Side chains at a nanobody interface with a CopG domain protein

The target was a ribbon-helix-helix CopG domain-containing protein from Actinomycetes, and the binder was a 125-residue nanobody, numbered here sequentially along its chain.

Target sequence: MTSALVENLPRETADFLHRRTRRAGAGSVAEHVRHELITLARERAPIDNVVELAAEPDARPLPRPEVDHDAAILRSAYALPDDVWDVLCLRAAATGVPVSDYVHDELIALSRRTTIDDVMWEFGEVQAADPSLDIDFDAVLKAARYARGLD

Starting nanobody: QVQLVESGGGVVQPGRSLRLSCAASGSVYRIQAMGWYRQAPGKQRELVASIFSLLDFKNYADSVKGRFTISRDNSKNTMYLQMNSLKPEDTAVYYCYARVLIRRGDQPSELEKYWGQGTQVTVSS

Modelled complex:
């Protein structure tokens, strides 16, 4: 099956996406992933420099990636709009990988970059489930900010 | 199934040190948090210290801050509590506690709570 469906992602990435689904109040993890991919596609990424260079009239075409037999399944599973799908496919081509692999790697990368809101939400869920832990949320916030500003 | 096994308790004089260990074994996918609780005779069980995998965040009760240090060896799923400058008031049964993510085949990981059997710490002159 396609490598970018939630059931085919590393368990840590799937757990992260389920956690964000709960925070967002989304109806399903697939619905939440759709919103993450829409956001990803609509924000500029460094690979877009390559996409734009390849689109110039005199540019050599990028090598065509291998056929992605899972692309249609992926698009349908997340109900991706045409504009979002086109961006992801162009970025995948510029990267030199099938679009399913591109999306898989991007979801893994997303799960490795927690935000302060992710951290505070997770500690909040822990405190709610186990009040005896007596979590000092001001100290958590300070630690989260410090970890991001180590330089 | 996950089991928590404490060790390192004993009888010591005030001002001395002890180091408690808690090893987690069994079907451990990831440990979300571990901690030490203690219960003195006639008192309610209270949190002593905890350590979270997220941020490696450490939390201490005010009564032990500066004297006790919690740490983890992730390669061994083992937590330690270094107890320095022990006082008679630290006399209690110390329990290891863990919040553990358990694999459920291809389903999302599930959170389970586990307690150790307890180890006695006695501080007396």
């Amino acid at each position: 099956m396609t490598s970018a469906l939630v059931e085919n992602l590393p368990r840590e990435t799937a757990d992260f996406l389920h956690r964000r689904t709960r925070r967002a109040g989304a109806g399903s993890v697939a619905e939440h992933v759709r919103h993450e991919l829409i956001t990803l596609a609509r924000e500029r990424a460094p690979i877009d420099n390559v996409v734009e260079l390849a689109a110039e009239p005199d540019a050599r075409p990028l090598p065509r990636p291998e056929v992605d037999h899972d692309a249609a399944i992926l698009r349908s599973a997340y109900a991706l709009p045409d504009d979002v799908w086109d961006v992801l496919c162009l970025r995948a081509a510029a990267t030199g990988v099938p679009v399913s692999d591109y999306v898989h790697d991007e979801l893994i990368a997303l799960s490795r970059r927690t935000t302060i809101d992710d951290v505070m939400w997770e500690f909040g869920e822990v405190q709610a489930a186990d009040p005896s832990l007596d979590i000092d949320f001001d100290a958590v916030l300070k630690a989260a900010r410090y970890a991001r500003g180590l330089d | 199934q996950v089991q928590l096994v404490e060790s390192g308790g004993g009888v010591v004089q005030p001002g001395r040190s002890l180091r408690l260990s808690c090893a987690a074994s069994g079907s451990v996918y990831r440990i979300q948090a571990m901690g030490w609780y203690r219960q003195a005779p006639g008192k309610q069980r209270e949190l002593v210290a905890s350590i979270f995998s997220l941020l490696d965040f450490k939390n201490y009760a005010d009564s032990v801050k500066g004297r006790f240090t919690i740490s983890r060896d992730n390669s061994k799923n083992t937590m330690y509590l270094q107890m320095n400058s022990l006082k008679p008031e630290d006399t209690a049964v110390y329990y290891c506690y863990a919040r553990v993510l358990i694999r459920r085949g291809d389903q999302p990981s599930e959170l389970e709570k586990y307690w150790g059997q307890g180890t006695q710490v006695t501080v007396s002159s």

The site on the target had two parts. One was a charged helical stretch containing R11, E12, D15, H18 and R19. The other ran from V119 to A147, where helices and a loop presented hydrophobic residues such as F123, V126, L133 and I135 beside the acidic E122 and D130. At the start, the nanobody's CDR1 faced the first part, CDR2 faced the second, and CDR3 reached both.

All structures and effects on binding were computed, each effect being a judgment from a model of the interface rather than a measurement. Each step made one or more replacements in the parent, the best design up to then, and was compared with it.

The first step, S50A in CDR2, was predicted to strengthen binding. Serine had only grazed the target's L133, and alanine did the same, so the contacts did not explain the gain. Removing a hydroxyl from beside a leucine may have suited the nonpolar surroundings. This design became the parent.

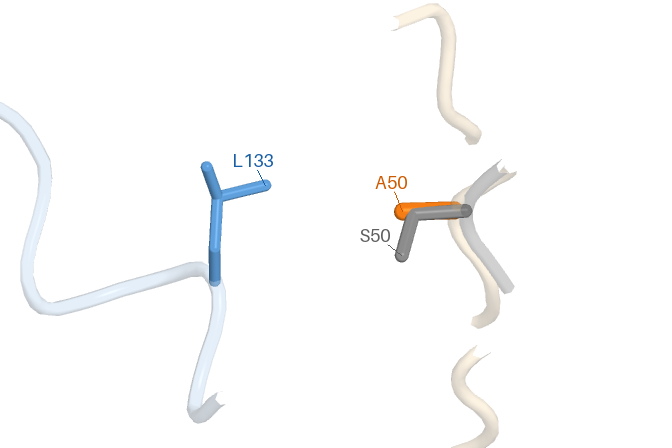
S50A beside the target's L133, with the old side chain in gray, the new one in orange and target residues in blue. The close-ups each come from a single predicted structure, whose polar contacts are dashed; the description keeps to bonds found in a majority of the models.

The next step combined Y29E in CDR1, L54V in CDR2 and R103Q in CDR3, and was expected to reduce affinity greatly. Glutamate 29 still lay against the target's R11 but lacked the tyrosine's hydrogen bond to the E12 backbone. Valine 54 kept the leucine's partners, V119, E122 and F123, while glutamine 103 rested on H18 where arginine had been near R11. The pose shifted and other contacts loosened, but no single replacement could be blamed. The parent was kept.

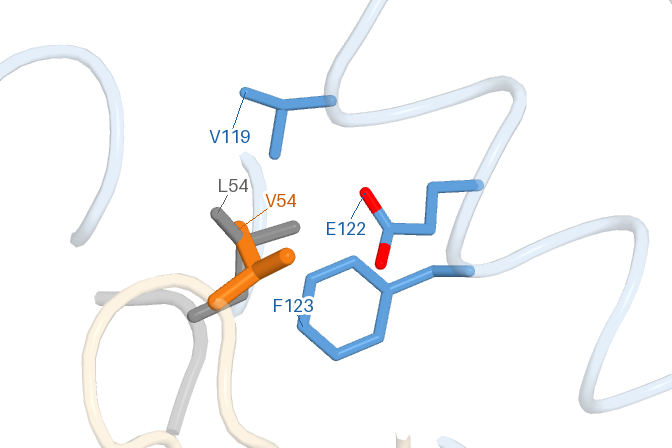
L54V with the target's V119, E122 and F123.

Q107Y, in CDR3, was computed to be unfavorable and was set aside. The glutamine's backbone had hydrogen-bonded to the target's R11. Tyrosine lay against H18 instead, and the binder's G105 also lost its backbone bond to R11. The ring may have drawn the loop into a poorer position, although the contact changes did not settle the cause.

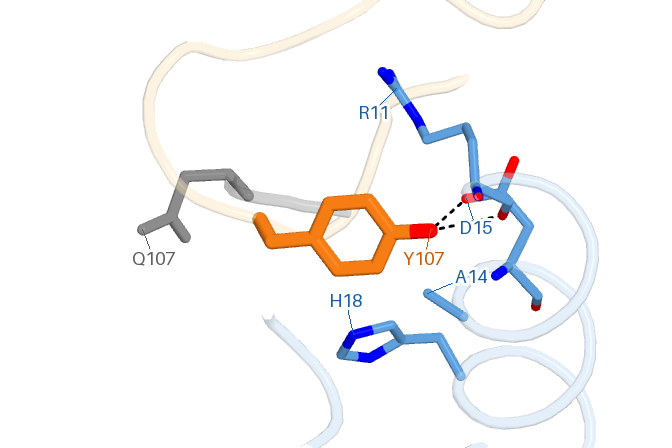
Q107Y with the target's R11, A14, D15 and H18.

Together, F52L in CDR2 and R99K and P108S in CDR3 gave what was expected to be a much weaker binder. In the parent, F52 had packed against the target's F123, L133 and I135, R99 had touched V126 and formed a salt bridge with D130, and P108 had rested on H18. The variant could not be placed reliably on the target, so its contacts were unknown, and it was dropped.

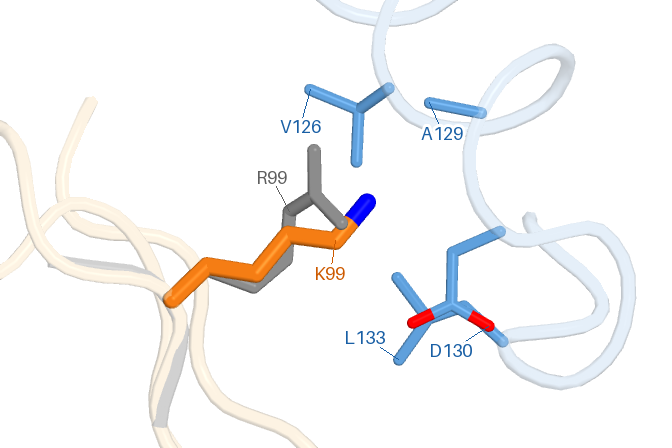
R99K near the target's V126, A129, D130 and L133, with the variant laid onto the parent's pose.

F52I alone was predicted to weaken binding sharply, and the parent stood. Again no dependable pose emerged, but here a single replacement was responsible. Isoleucine is hydrophobic, yet it is smaller than phenylalanine and branches next to the backbone. The patch formed by the target's F123, L133 and I135 probably needed the reach and flat face of the ring.

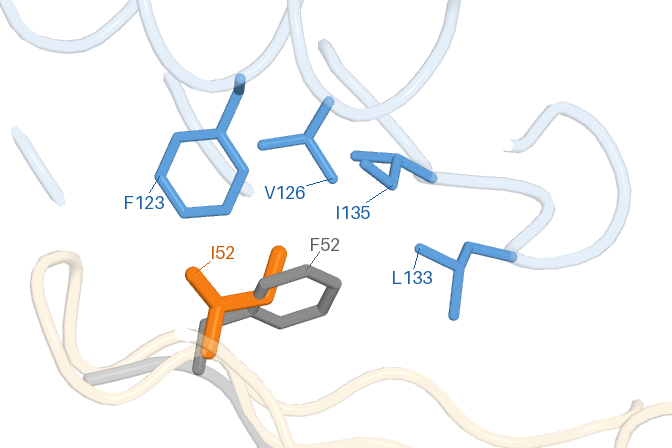
F52I among the target's F123, V126, L133 and I135, with the variant laid onto the parent's pose.

The combination of F57Y in CDR2 with R99K and Q107E in CDR3 was computed to be strongly unfavorable. It added a hydroxyl to a ring that had packed against the target's F123, A139 and V140, shortened the side chain paired with D130, and put a negative charge at a position whose backbone had bonded to R11. The resulting pose was too uncertain to interpret, and the variant was discarded. R99K had now appeared in two such variants, but never alone, so its own effect remained unknown.

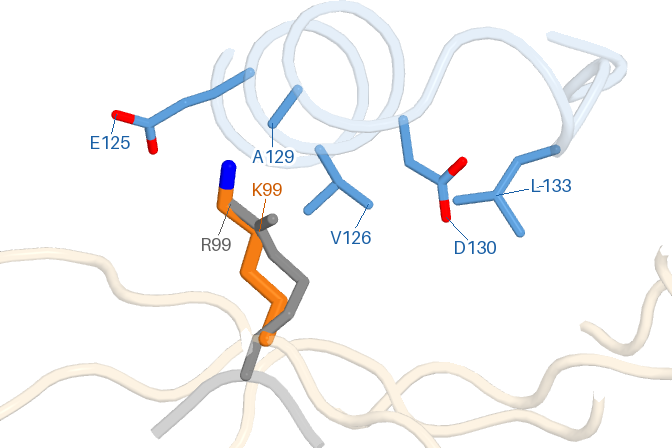
R99K with the target's E125, V126, A129, D130 and L133.

L55V, in CDR2, was expected to reduce affinity severely. Leucine had packed against the target's V119, A143 and A144, whereas the valine variant had no trustworthy pose. Alanines offer very short side chains, so the binder probably had to supply the length needed to meet them, and valine is a carbon shorter than leucine. L55 stayed.

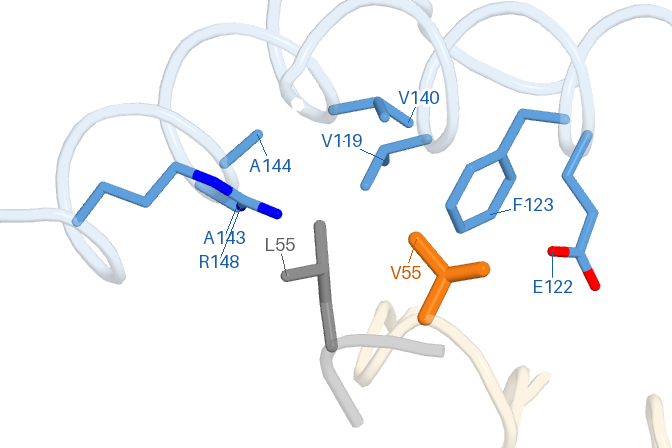
L55V near the target's V119, F123, A143 and A144, with the variant laid onto the parent's pose.

A step with Y29P in CDR1, L55M in CDR2 and S109I in CDR3 was predicted to weaken binding greatly. Methionine kept the leucine's contacts with the target's V119, A143 and A144. Proline, however, scarcely reached R11 and made no bond to the E12 backbone, and isoleucine gave up the serine's hydrogen bond to D15 without finding a steady partner. These losses were plausible causes but could not be separated, and none of the replacements was kept.

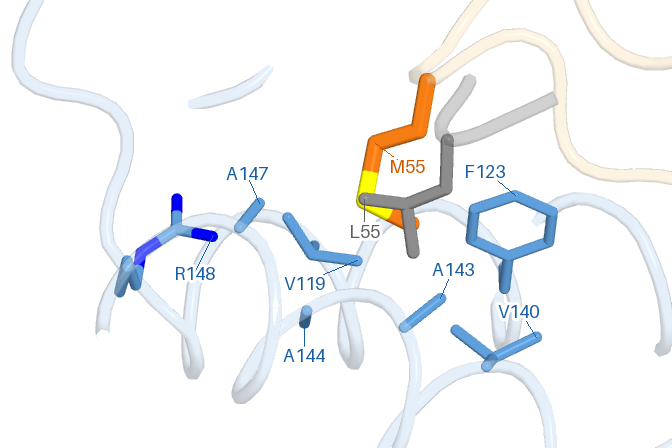
L55M with the target's V119, F123, V140, A143 and A144.

With R103Y in CDR3, the nanobody was expected to be a stronger binder. Arginine had held a positive charge close to the target's R11, while tyrosine packed against that residue. The gain probably came from replacing repulsion with a neutral ring, a good partner for arginine. It came even though the binder's G105 and Q107 lost their backbone bonds to R11, which suggested that those bonds were dispensable. This became the parent.

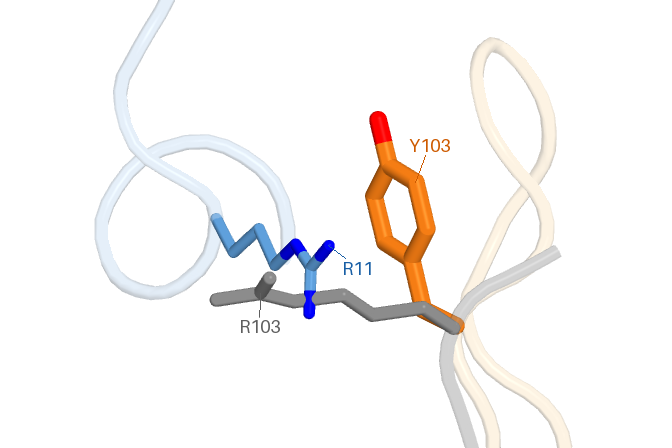
R103Y beside the target's R11.

A33V in CDR1, made with R99L and Q107G in CDR3, was expected to enhance affinity. Alanine 33 had lacked a steady contact, and valine reached the target's L133. Leucine 99 gave up the arginine's salt bridge with D130 and packed against V126 and A129. Glycine 107 just brushed H18, where glutamine by then had no lasting partner. Elsewhere, the binder's F52 gained V126 and its Q32 bonded to E122. Fuller hydrophobic packing was a reasonable explanation, though no replacement could be credited individually. All three were carried into the new parent.

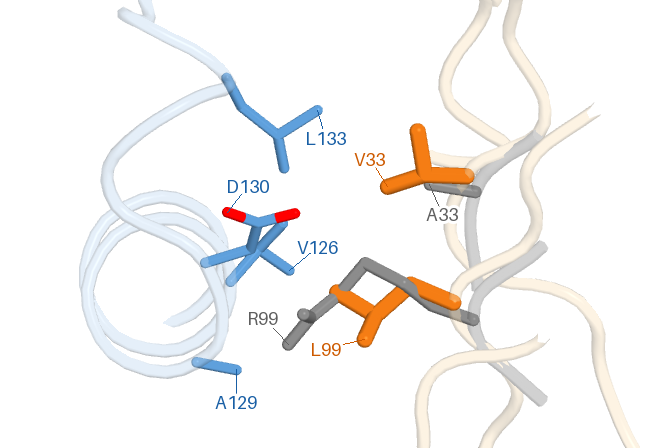
R99L and A33V with the target's V126, A129, D130 and L133.

L111P, in CDR3, was predicted to leave binding about the same. Leucine had covered the target's V126 and A129, and proline touched only A129. New packing by the binder's Q32 on V126 and L101 on E125 may have compensated. With no clear gain, the parent was retained.

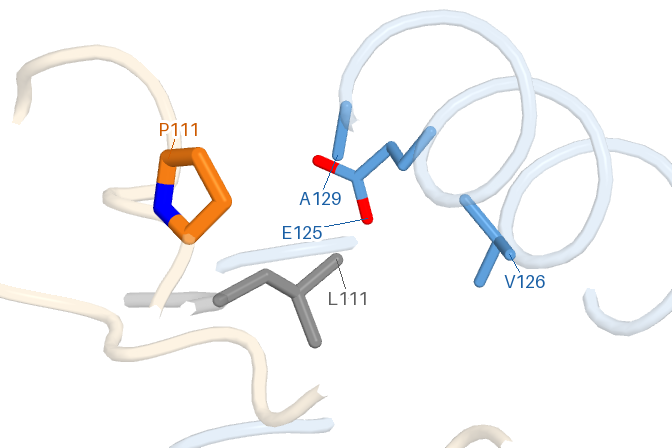
L111P with the target's E125, V126 and A129.

Y29R, in CDR1, was computed to be highly unfavorable. In the current parent, tyrosine packed against the target's R11 and hydrogen-bonded to both the R11 backbone and D15. Arginine kept the packing but lost the bonds and brought like charges together. The binder's R30 also came near R11 and lost the salt bridge it now made with E122. Repulsion probably added to the cost of losing the tyrosine, and the replacement was rejected.

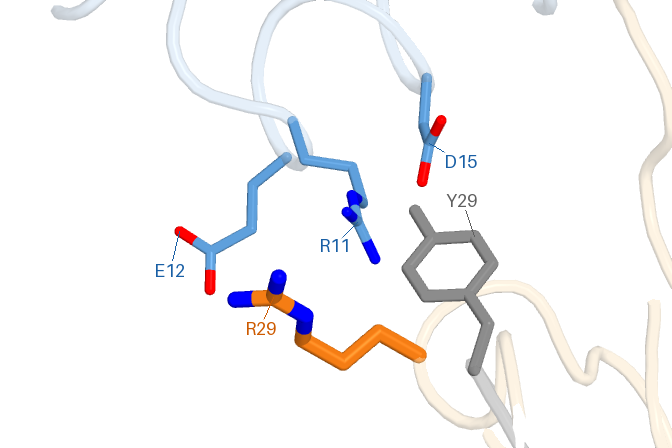
Y29R with the target's R11, E12 and D15.

Y29F and R30S in CDR1, together with L111V in CDR3, were expected to give a weaker binder. Phenylalanine, which is tyrosine without the hydroxyl, held no steady contact with the target. Serine 30 hydrogen-bonded to R11 in place of the arginine's salt bridge with E122, and valine 111 kept A129 but lost V126. Any of these could have contributed, and the parent remained.

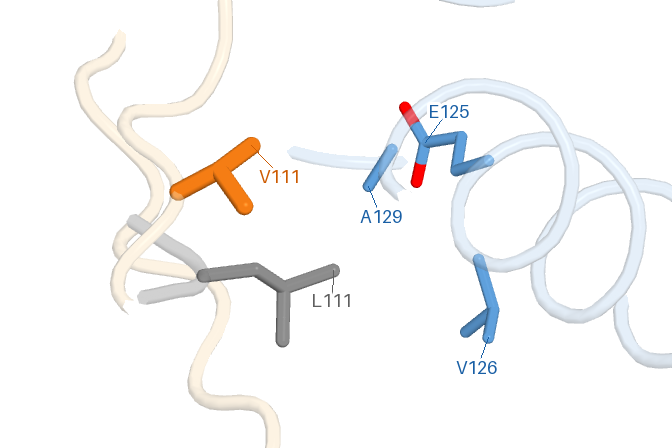
L111V with the target's E125, V126 and A129.

On its own, Y29V was predicted to weaken binding and was not adopted. Valine made none of the tyrosine's contacts with the target's R11 and D15. The penalty was smaller than with arginine, consistent with valine forfeiting useful contacts without adding a repelling charge.

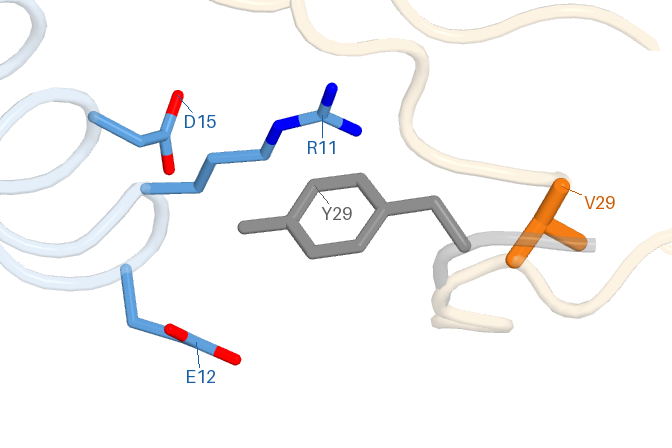
Y29V with the target's R11, E12 and D15.

L111V by itself was expected to reduce affinity, so leucine stayed. Valine touched the target's A129 but not V126. That could hardly be the whole explanation, since proline had lost the same contact at no evident cost. Here the binder's R30 and Q32 also lost their bonds to E122, so the penalty may have arisen partly from changes elsewhere in the interface.

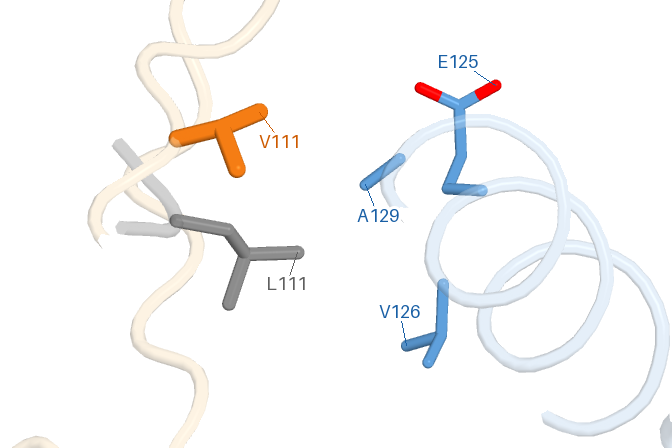
L111V, as a single replacement, with the target's E125, V126 and A129.

L54T, in CDR2, was computed to be roughly neutral. Threonine kept the leucine's packing against the target's E122 and F123, touched V119, and added a hydrogen bond to E122. Meanwhile the binder's V33 lost L133 and its L55 lost V119. Lying beside a glutamate, this position apparently could accommodate a small polar side chain, but the parent was not displaced.

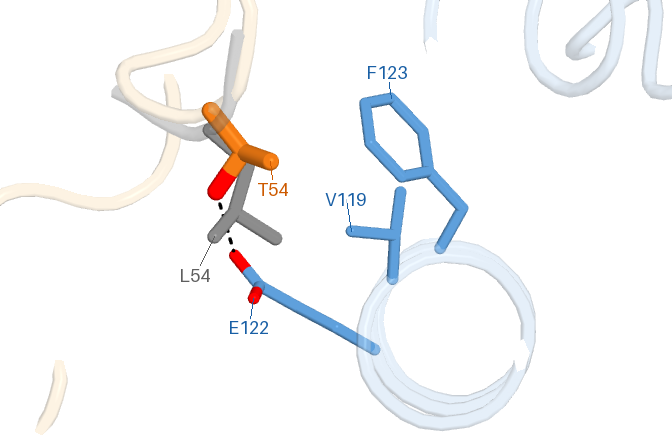
L54T with the target's V119, E122 and F123.

R30T, in CDR1, was predicted to weaken binding and was not kept. Arginine had formed a salt bridge with the target's E122, despite lying near the positive R19. Threonine hydrogen-bonded to D15 instead, while the binder's Y29 lost its bond to D15 and both Y29 and Y103 lost their packing on R11. The long cationic side chain seemed to be worth more than its proximity to R19 cost.

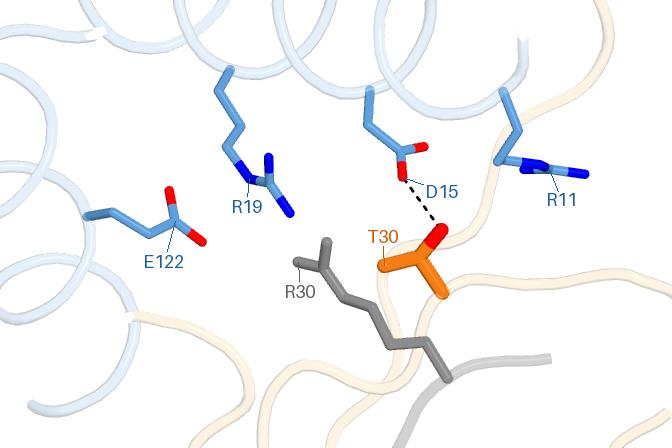
R30T with the target's R11, D15, R19 and E122.

The best design overall carried A33V, S50A, R99L, R103Y and Q107G. It had a confidently modelled interface and was expected to be a much stronger binder than the starting nanobody.

Final nanobody: QVQLVESGGGVVQPGRSLRLSCAASGSVYRIQVMGWYRQAPGKQRELVAAIFSLLDFKNYADSVKGRFTISRDNSKNTMYLQMNSLKPEDTAVYYCYALVLIYRGDGPSELEKYWGQGTQVTVSS

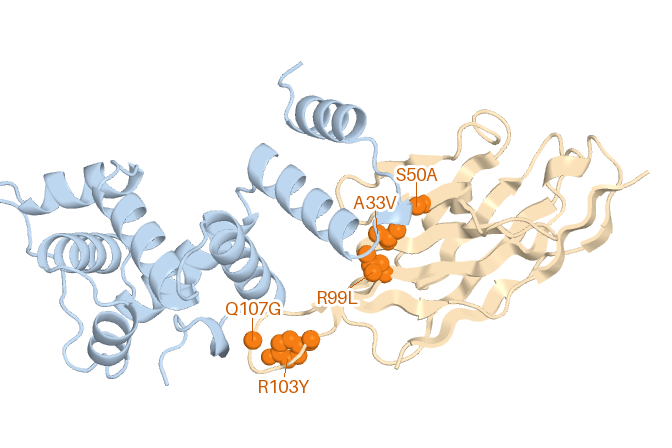
The final complex, with the target in pale blue, the binder in pale orange and side chains that differ from the start as orange spheres.

The predictions favored a binder that covered the target's hydrophobic face with side chains of sufficient reach. The clearest needs were the ring of F52 against the target's F123, V126 and I135, and the length of L55 against V119, A143 and A144. The binder's F57 extended this packing, and its L111 lay over V126 and A129. Alanine was preferred to serine at position 50, while valine at 33 and leucine at 99 were favored as part of a group with glycine at 107. Position 54 tolerated threonine.

At the charged part of the site, the predictions favored tyrosines at binder positions 29 and 103 against the target's R11, with Y29 also bonding to D15, and arginine at 30 reaching across to E122. They argued against a positive charge facing R11, tyrosine at 107, and smaller side chains branched next to the backbone at 29, 30, 52, 55 and 111, even where the replacement was as hydrophobic as the original.